# Building a Minibinder Interface on Chorismate Mutase

The target was chorismate mutase from *Fructilactobacillus*, an enzyme that converts chorismate to prephenate; the chain used may be one domain of it.

Target sequence: MSESLQTARQEMQAIDAQLIPLLVKRLTTAQQIAAIKQHHGWPIFDPTREQAVLRQVQEAVADQAEQSAILEIYQALMNTTKKWEKHTIKEDNHA

The binder was a 65-residue minibinder.

Starting binder sequence: SELERLLDRAERMVARREPLNEVADFMEDVQDALLEYRRENPSAEAERMLDRYYAIAKQWTAQFQ

Here is the predicted structure of the unmutated complex.
């Protein structure tokens, strides 16, 4: 019993070790996109692009319960990323 | 409803080609309100209002070029 839980926690740690660097890279890529948008005078907020990302999740996840959970995660991810982009731009402008 | 009045206003701002960042701030507020409404009231009405929102957003983001 405790051995199987320990094994599952180790598996989760391995998953997180892959996931965390990808999330950091996603934030770095979002900063690059934000800089491009700023250069063109476009807003950071792009609801059409957000909808496209959520559609991609819907197409990639077949199980309805898993899809619902991943959509919630992606909505939070996109909202957090928007705040990060706006904060980074403001810090650069104040420098 | 209040949400439909917000959508009406968003549509007018887009049609008038108001400054992109002012529209962005308002559209973000409208999105937040609609997503919260759907979370609390999952319904065909909530989905219709979100569909309308994203149609307005498509018209708006076309102005970025």
């Amino acid at each position: 019993m405790s051995e199987s839980l320990q094994t599952a926690r180790q598996e989760m740690q391995a998953i997180d070790a892959q996931l965390i660097p990808l999330l950091v890279k996603r934030l770095t890529t979002a900063q690059q996109i934000a800089a491009i948008k700023q250069h063109h005078g476009w807003p950071i907020f792009d609801p059409t692009r957000e909808q496209a990302v959520l559609r991609q999740v819907q197409e990639a996840v077949a199980d309805q319960a898993e899809q619902s959970a991943i959509l919630e995660i992606y909505q939070a991810l996109m909202n957090t990323t928007k705040k990060w982009e706006k904060h980074t731009i403001k810090e650069d402008n104040h420098a | 409803s209040e949400l439909e009045r917000l959508l009406d206003r968003a549509e007018r701002m887009v049609a008038r080609r108001e400054p992109l960042n002012e529209v962005a701030d308002f559209m973000e507020d409208v999105q937040d309100a609609l997503l919260e409404y759907r979370r609390e009231n999952p319904s065909a009405e909530a989905e219709r209002m979100l569909d309308r929102y994203y149609a307005i957003a498509k018209q708006w983001t076309a102005q970025f070029q």

Every binding verdict below is read from a computed interface score, and the structures are models too; nothing was measured.

The site joined a target loop, including W42, P43 and F45, to helical residues such as P47, T48, E50, Q51, Q75 and K86. Two binder helices covered it. On helix 2, L20 and A24 lay against P43, M27 against F45, and L35 against Q75. E28 touched F45 and formed a salt bridge with K86, while Q31 touched F45 and hydrogen-bonded to E50. On helix 3, Y54, A57, W60 and T61 met the stretch from P43 to Q51. F64, in the loop near the binder's end, covered W42 and P43. Each mutant below was compared with the current lead, at first the starting design.

## 1. L to V at position 20, E to M at 28, F to H at 64

This mutant was predicted to bind far worse, and the starting design stayed the lead. In the lead, L20 touched the target's P43, E28 paired with K86, and F64 covered W42 and P43. The model could not place the mutant reliably, so its new contacts cannot be read. One likely factor is that methionine has no charge to offer K86, but the three edits were not separated.

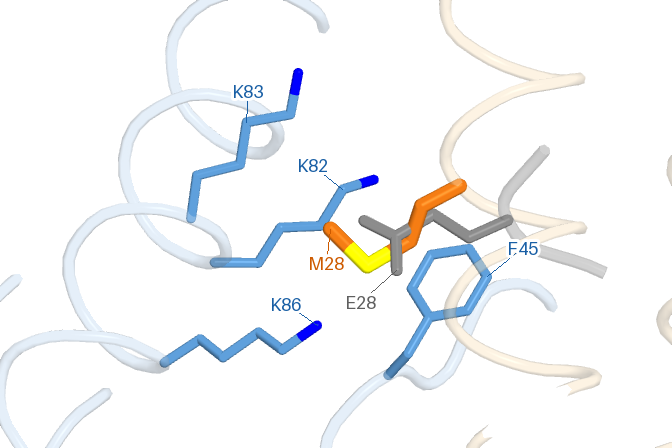
The E to M edit at position 28, with the old side chain in gray, the new one in orange and target residues F45, K82, K83 and K86 in blue. These views use one predicted model apiece and draw its polar contacts as dashes; only those that persist from model to model count as bonds in the text.

## 2. D to N at position 32, D to E at 51, Y to W at 53

The calculation strongly disfavored this combination, and the lead was unchanged. Neither D32 on helix 2 nor D51 on helix 3 had a steady target contact, and Y53 only grazed F45 and P47. The mutant's pose was too uncertain to interpret. Tryptophan's extra bulk at position 53 may have been hard to fit, though the contacts do not settle which edit mattered.

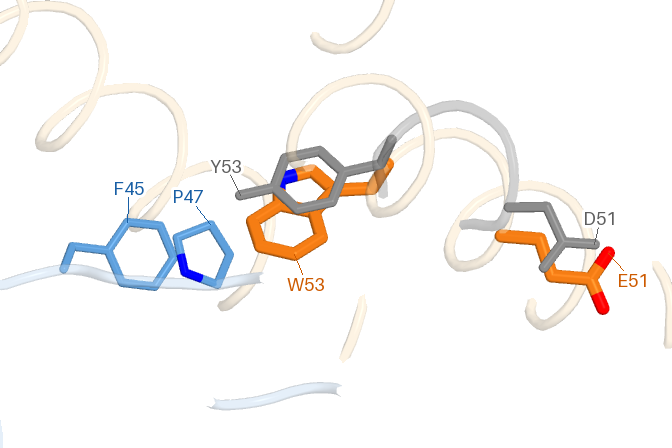
The Y to W edit at position 53 and the D to E edit at 51, with target residues F45 and P47.

## 3. N to M at position 21, E to R at 28, F to Y at 64

Computed binding went down sharply, so the starting design remained the lead. N21 had made only slight contact with the target's P43, whereas E28 and F64 were established contact residues. No dependable pose emerged for the mutant. Arginine at position 28 would put a positive charge near the target's K86, a probable source of repulsion, but the edits came as a set.

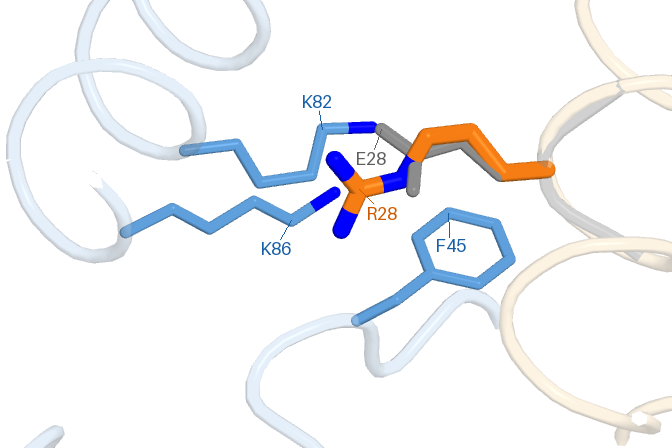
The E to R edit at position 28, laid onto the earlier design's pose, with target residues F45, K82 and K86.

## 4. L to F at position 20, A to I at 24, Y to D at 54

Together these edits were predicted to be strongly deleterious, and the lead held. L20 and A24 both lay on P43, and Y54 covered P47 and Q51. Again the model gave no trustworthy placement. Aspartate is small and charged, so it probably could not replace tyrosine's ring against P47; the larger side chains at 20 and 24 may also have contributed.

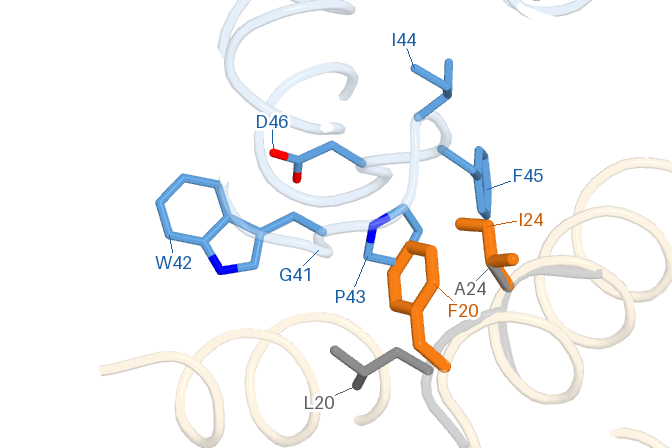
The L to F edit at position 20 and the A to I edit at 24, laid onto the earlier design's pose, with target residues including W42, P43 and F45.

## 5. Y to W at position 53, Y to L at 54

This pair was predicted to bind worse, by a plain margin, and was not carried forward. Here the pose could be read. W53 gained fuller contact with the target's F45 and P47, but L54 kept only Q51 and lost P47. K58 and T61 picked up contacts with T48 and P47, respectively, while M27 and Q31 both left F45 and Q31 lost its hydrogen bond to E50. The losses probably outweighed the gains, with leucine lacking the aromatic ring that had covered P47.

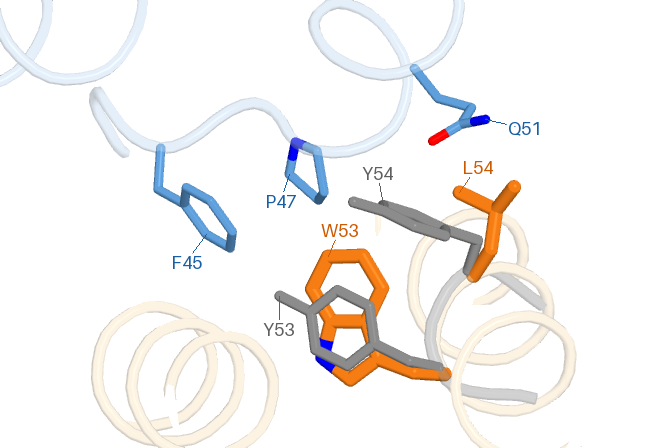
The Y to W edit at position 53 and the Y to L edit at 54, with target residues F45, P47 and Q51.

## 6. A to I at position 24, Q to H at 31, W to F at 60

The calculation disfavored this mutant by a wide margin, leaving the starting design in place. A24 touched P43, Q31 combined contact with F45 and a hydrogen bond to E50, and W60 spanned P43, F45 and P47. The new arrangement could not be modelled with confidence. Phenylalanine is smaller than tryptophan and may have covered less of that surface, but no single edit can be blamed.

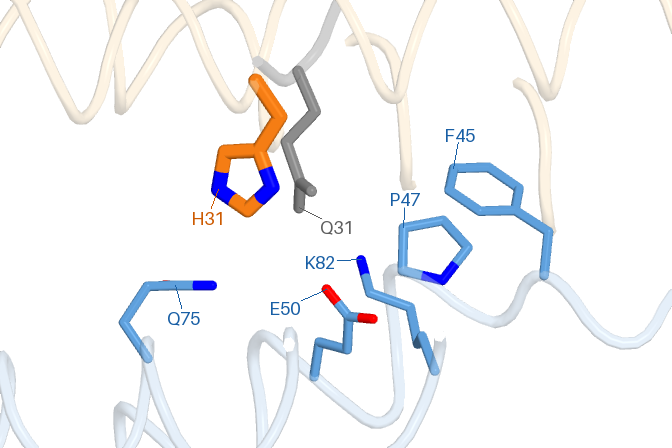
The Q to H edit at position 31, with target residues F45, P47, E50, Q75 and K82.

## 7. A to L at position 24, F to W at 64

Predicted binding was far worse, and the lead did not change. A24 and F64 both met the target's P43; F64 also touched W42, and its backbone hydrogen-bonded to that residue. The mutant had no reliable pose. Both edits added bulk around the same proline, so crowding is a reasonable inference, but their effects cannot be divided.

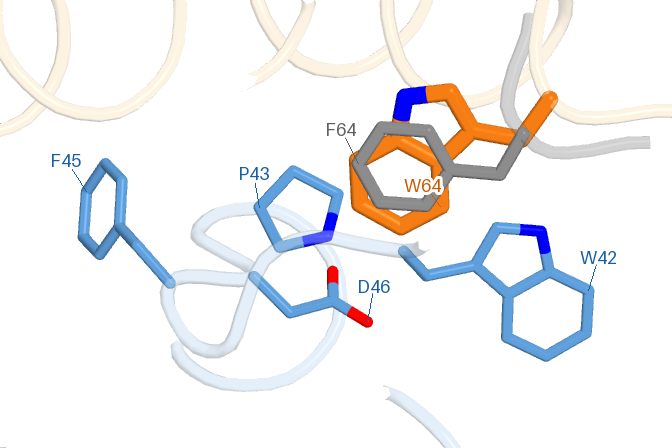
The F to W edit at position 64, laid onto the earlier design's pose, with target residues W42, P43, F45 and D46.

## 8. P to G at position 19, K to H at 58

This mutant was predicted to be beneficial and became the current lead. Position 19, in a loop, had no steady target contact before or after. On helix 3, K58 had only grazed T48; H58 lay firmly against T48 and hydrogen-bonded to Q51. That polar ring probably suited the two polar target residues, although A57 lost its backbone hydrogen bond to T48 and W60 lost F45. The contribution of G19 remains unknown.

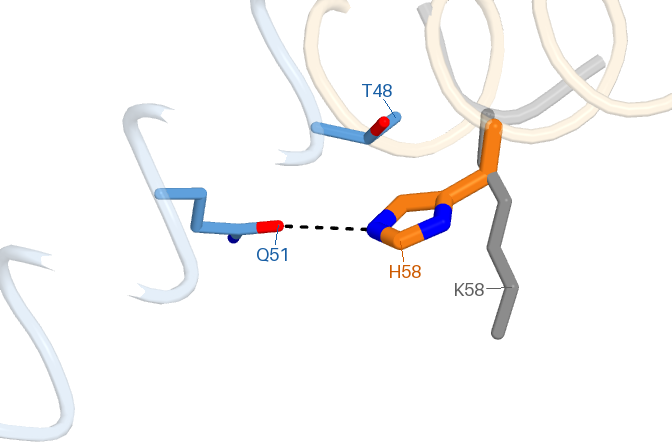
The K to H edit at position 58, with target residues T48 and Q51.

## 9. L to P at position 20, L to W at 35, Q to E at 59

Computed binding went up again, and all three edits were carried forward. P20 kept its contact with P43, and position 59 touched nothing steadily in either version. The clearest change was at position 35: leucine had barely met Q75, while tryptophan covered both Q75 and L54. Its larger surface is the likeliest reason for the gain, though it was not tested alone. A57 regained its backbone hydrogen bond to T48, T61 reached P47, and A24 lost P43.

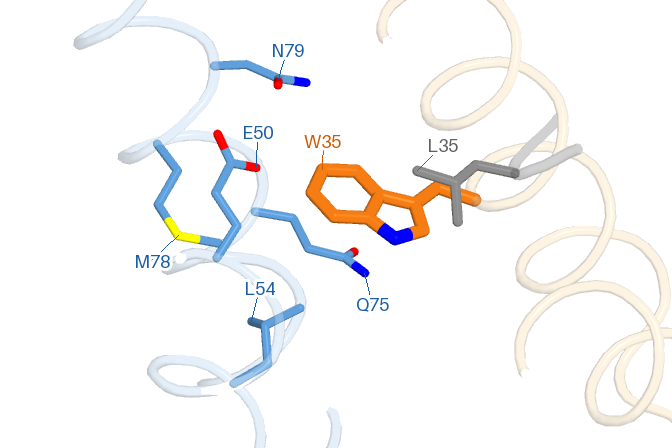
The L to W edit at position 35, with target residues E50, L54, Q75, M78 and N79.

## 10. E to K at position 28, Y to W at 53

The pair was predicted to be strongly deleterious, so the lead from the previous section stood. E28 had touched F45 and paired with the target's K86; Y53 now lay against P47. No confident arrangement could be modelled for the mutant. Lysine facing lysine would be expected to repel, but the tryptophan edit was present too.

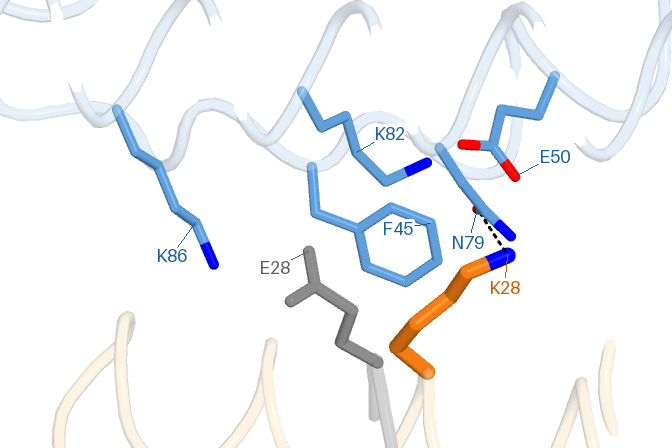
The E to K edit at position 28, with target residues F45, E50, N79, K82 and K86.

## 11. D to N at position 32

This single edit was favored by the calculation, and N32 joined the current lead. D32 had only brushed the target's N79, whereas N32 hydrogen-bonded to it; a neutral amide probably suited that amide partner. Nearby, E28 gained a salt bridge with K82 and R39 gained one with E72, while A57 again lost its backbone hydrogen bond to T48.

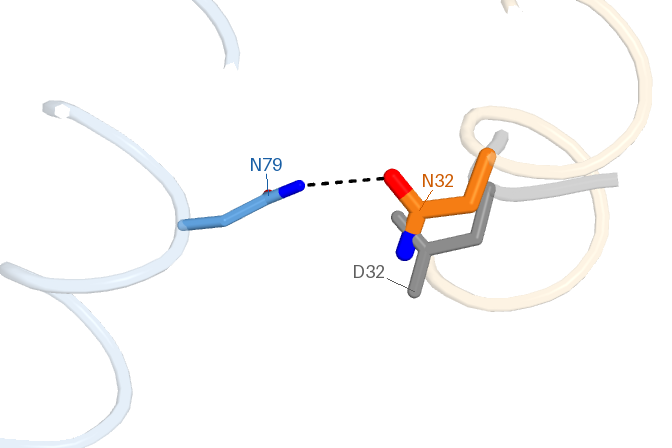
The D to N edit at position 32, with target residue N79.

## 12. R to K at position 39

The edit was predicted to be neutral, and the lead kept R39. On helix 2, both arginine and lysine formed a salt bridge with the target's E72. Retaining the positive charge plausibly explains the unchanged result.

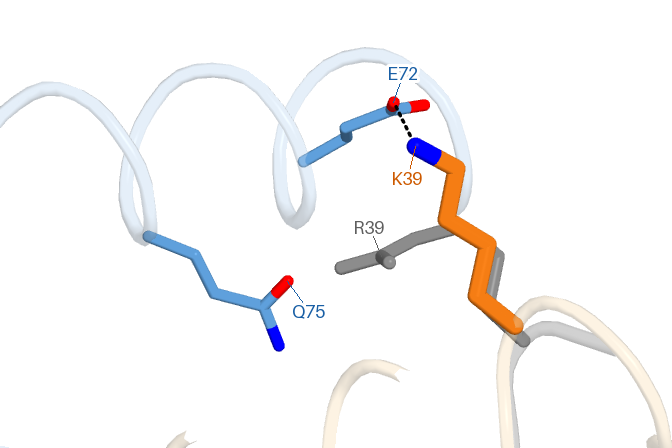
The R to K edit at position 39, with target residues E72 and Q75.

## 13. N to F at position 21

The calculation saw about the same binding, so the edit was not adopted. N21 had hardly met P43, while F21 covered W42 and P43, and A24 regained P43. Against these gains, R39 lost its salt bridge with E72. The extra aromatic contact may have been offset by that loss.

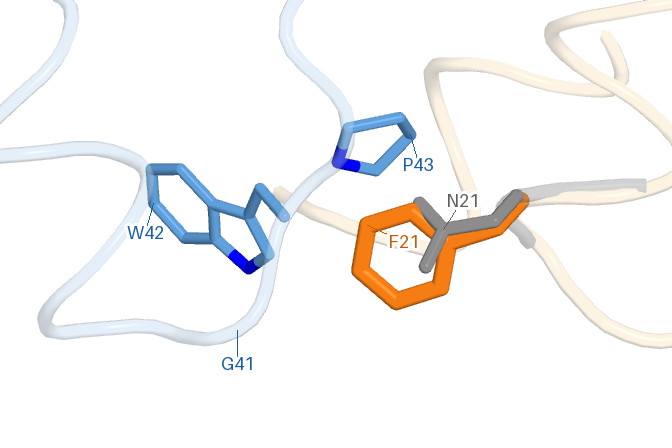
The N to F edit at position 21, with target residues G41, W42 and P43.

## 14. N to F at position 21, R to K at 39

Combined, these edits were again predicted to be neutral, and the lead was retained. F21 covered W42 and P43 as before, and A24 touched P43. K39 stayed against the target's E72 but without a salt bridge. As in the previous mutant, new contact at one end of helix 2 came with weaker pairing at the other, a plausible balance.

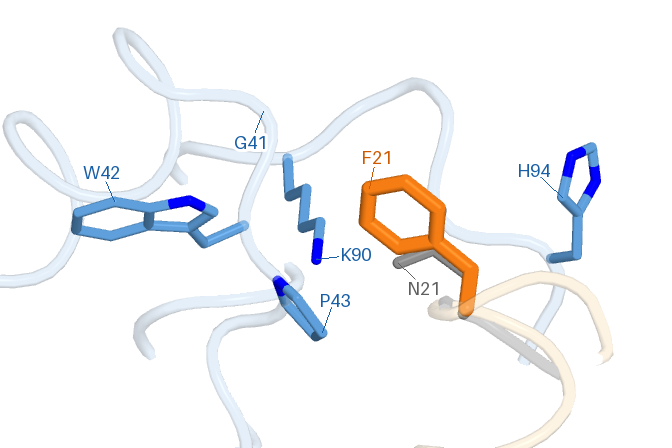
The N to F edit at position 21, in the mutant that also carried K39, with target residues G41, W42, P43, K90 and H94.

## 15. W to L at position 35, H to E at 58

Predicted binding fell steeply, and the lead was unchanged. L35 only skimmed Q75 and lost L54. E58 still touched T48 but no longer hydrogen-bonded to Q51. Contacts from E28 to K82, N32 to N79 and R39 to E72 disappeared as well. Leucine's smaller surface probably contributed, but the damage cannot be divided between the two edits.

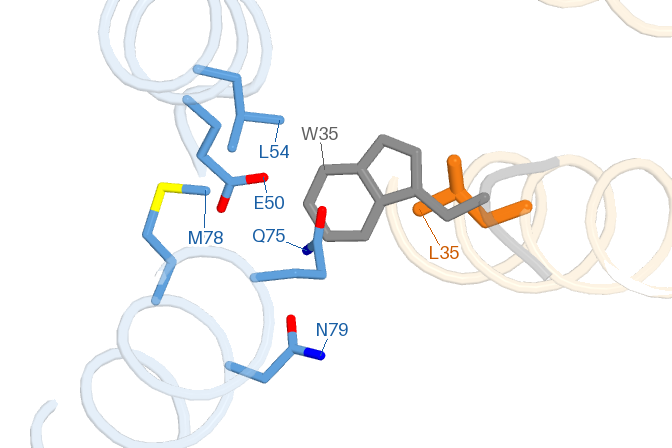
The W to L edit at position 35, with target residues E50, L54, Q75, M78 and N79.

## 16. N to Q at position 32, Y to F at 54

This mutant was predicted to bind worse and was set aside. Q32 kept the hydrogen bond to N79, and F54 still covered P47 and Q51. The visible loss was R39's salt bridge with E72, but that had also vanished in a neutral mutant, so the contacts do not fully explain the result.

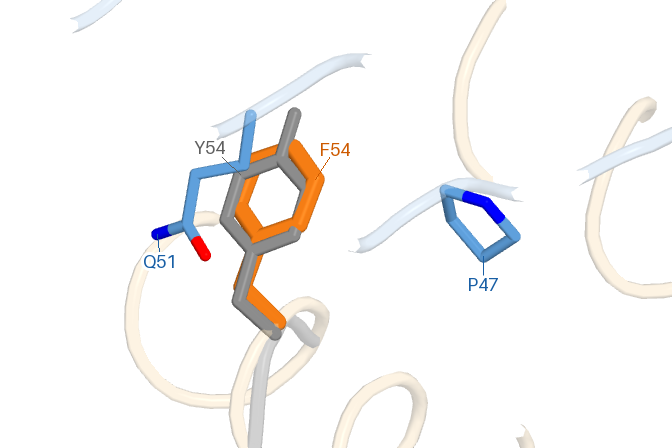
The Y to F edit at position 54, with target residues P47 and Q51.

The best design overall was therefore the lead from section 11, carrying G19, P20, N32, W35, H58 and E59. It was predicted to bind far better than the starting design.

Final binder sequence: SELERLLDRAERMVARREGPNEVADFMEDVQNALWEYRRENPSAEAERMLDRYYAIAHEWTAQFQ

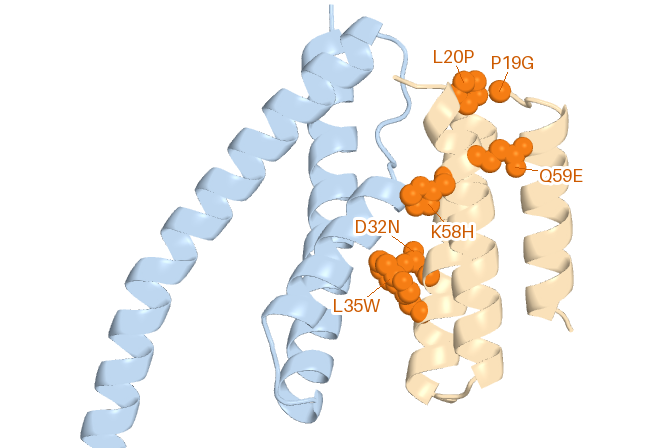
The whole final complex, with the target in pale blue, the binder in pale orange and the side chains that differ from the start as orange spheres.

## What this target wants from a binder

The predictions favor a broad, mostly aromatic and nonpolar cover over the target's P43, F45 and P47, framed by matched polar and charged contacts. M27, Y53, Y54, W60 and F64 supplied much of that cover. Every replacement tried at 53, 54, 60 or 64 sat in a mutant that scored worse, but always alongside other edits, so keeping the original residues is the cautious choice.

Position 28 favors a negative charge facing K82 and K86; methionine, arginine and lysine all appeared in strongly disfavored combinations. Position 39 favors a positive charge near E72, and arginine and lysine performed alike. At position 32, asparagine facing N79 has the firmest support, because it improved the prediction alone.

Tryptophan at 35, over L54 and Q75, and histidine at 58, beside T48 and Q51, both arrived in improved combinations, and reversing the first while placing glutamate at 58 was strongly disfavored. At position 20, proline was compatible with improvement, while valine and phenylalanine appeared only in disfavored sets. Small alanine at 24 is the safer choice, since isoleucine and leucine occurred only in mutants with much worse predictions. Phenylalanine at 21 added contact without predicted benefit, a reminder that more contact does not by itself mean better computed binding.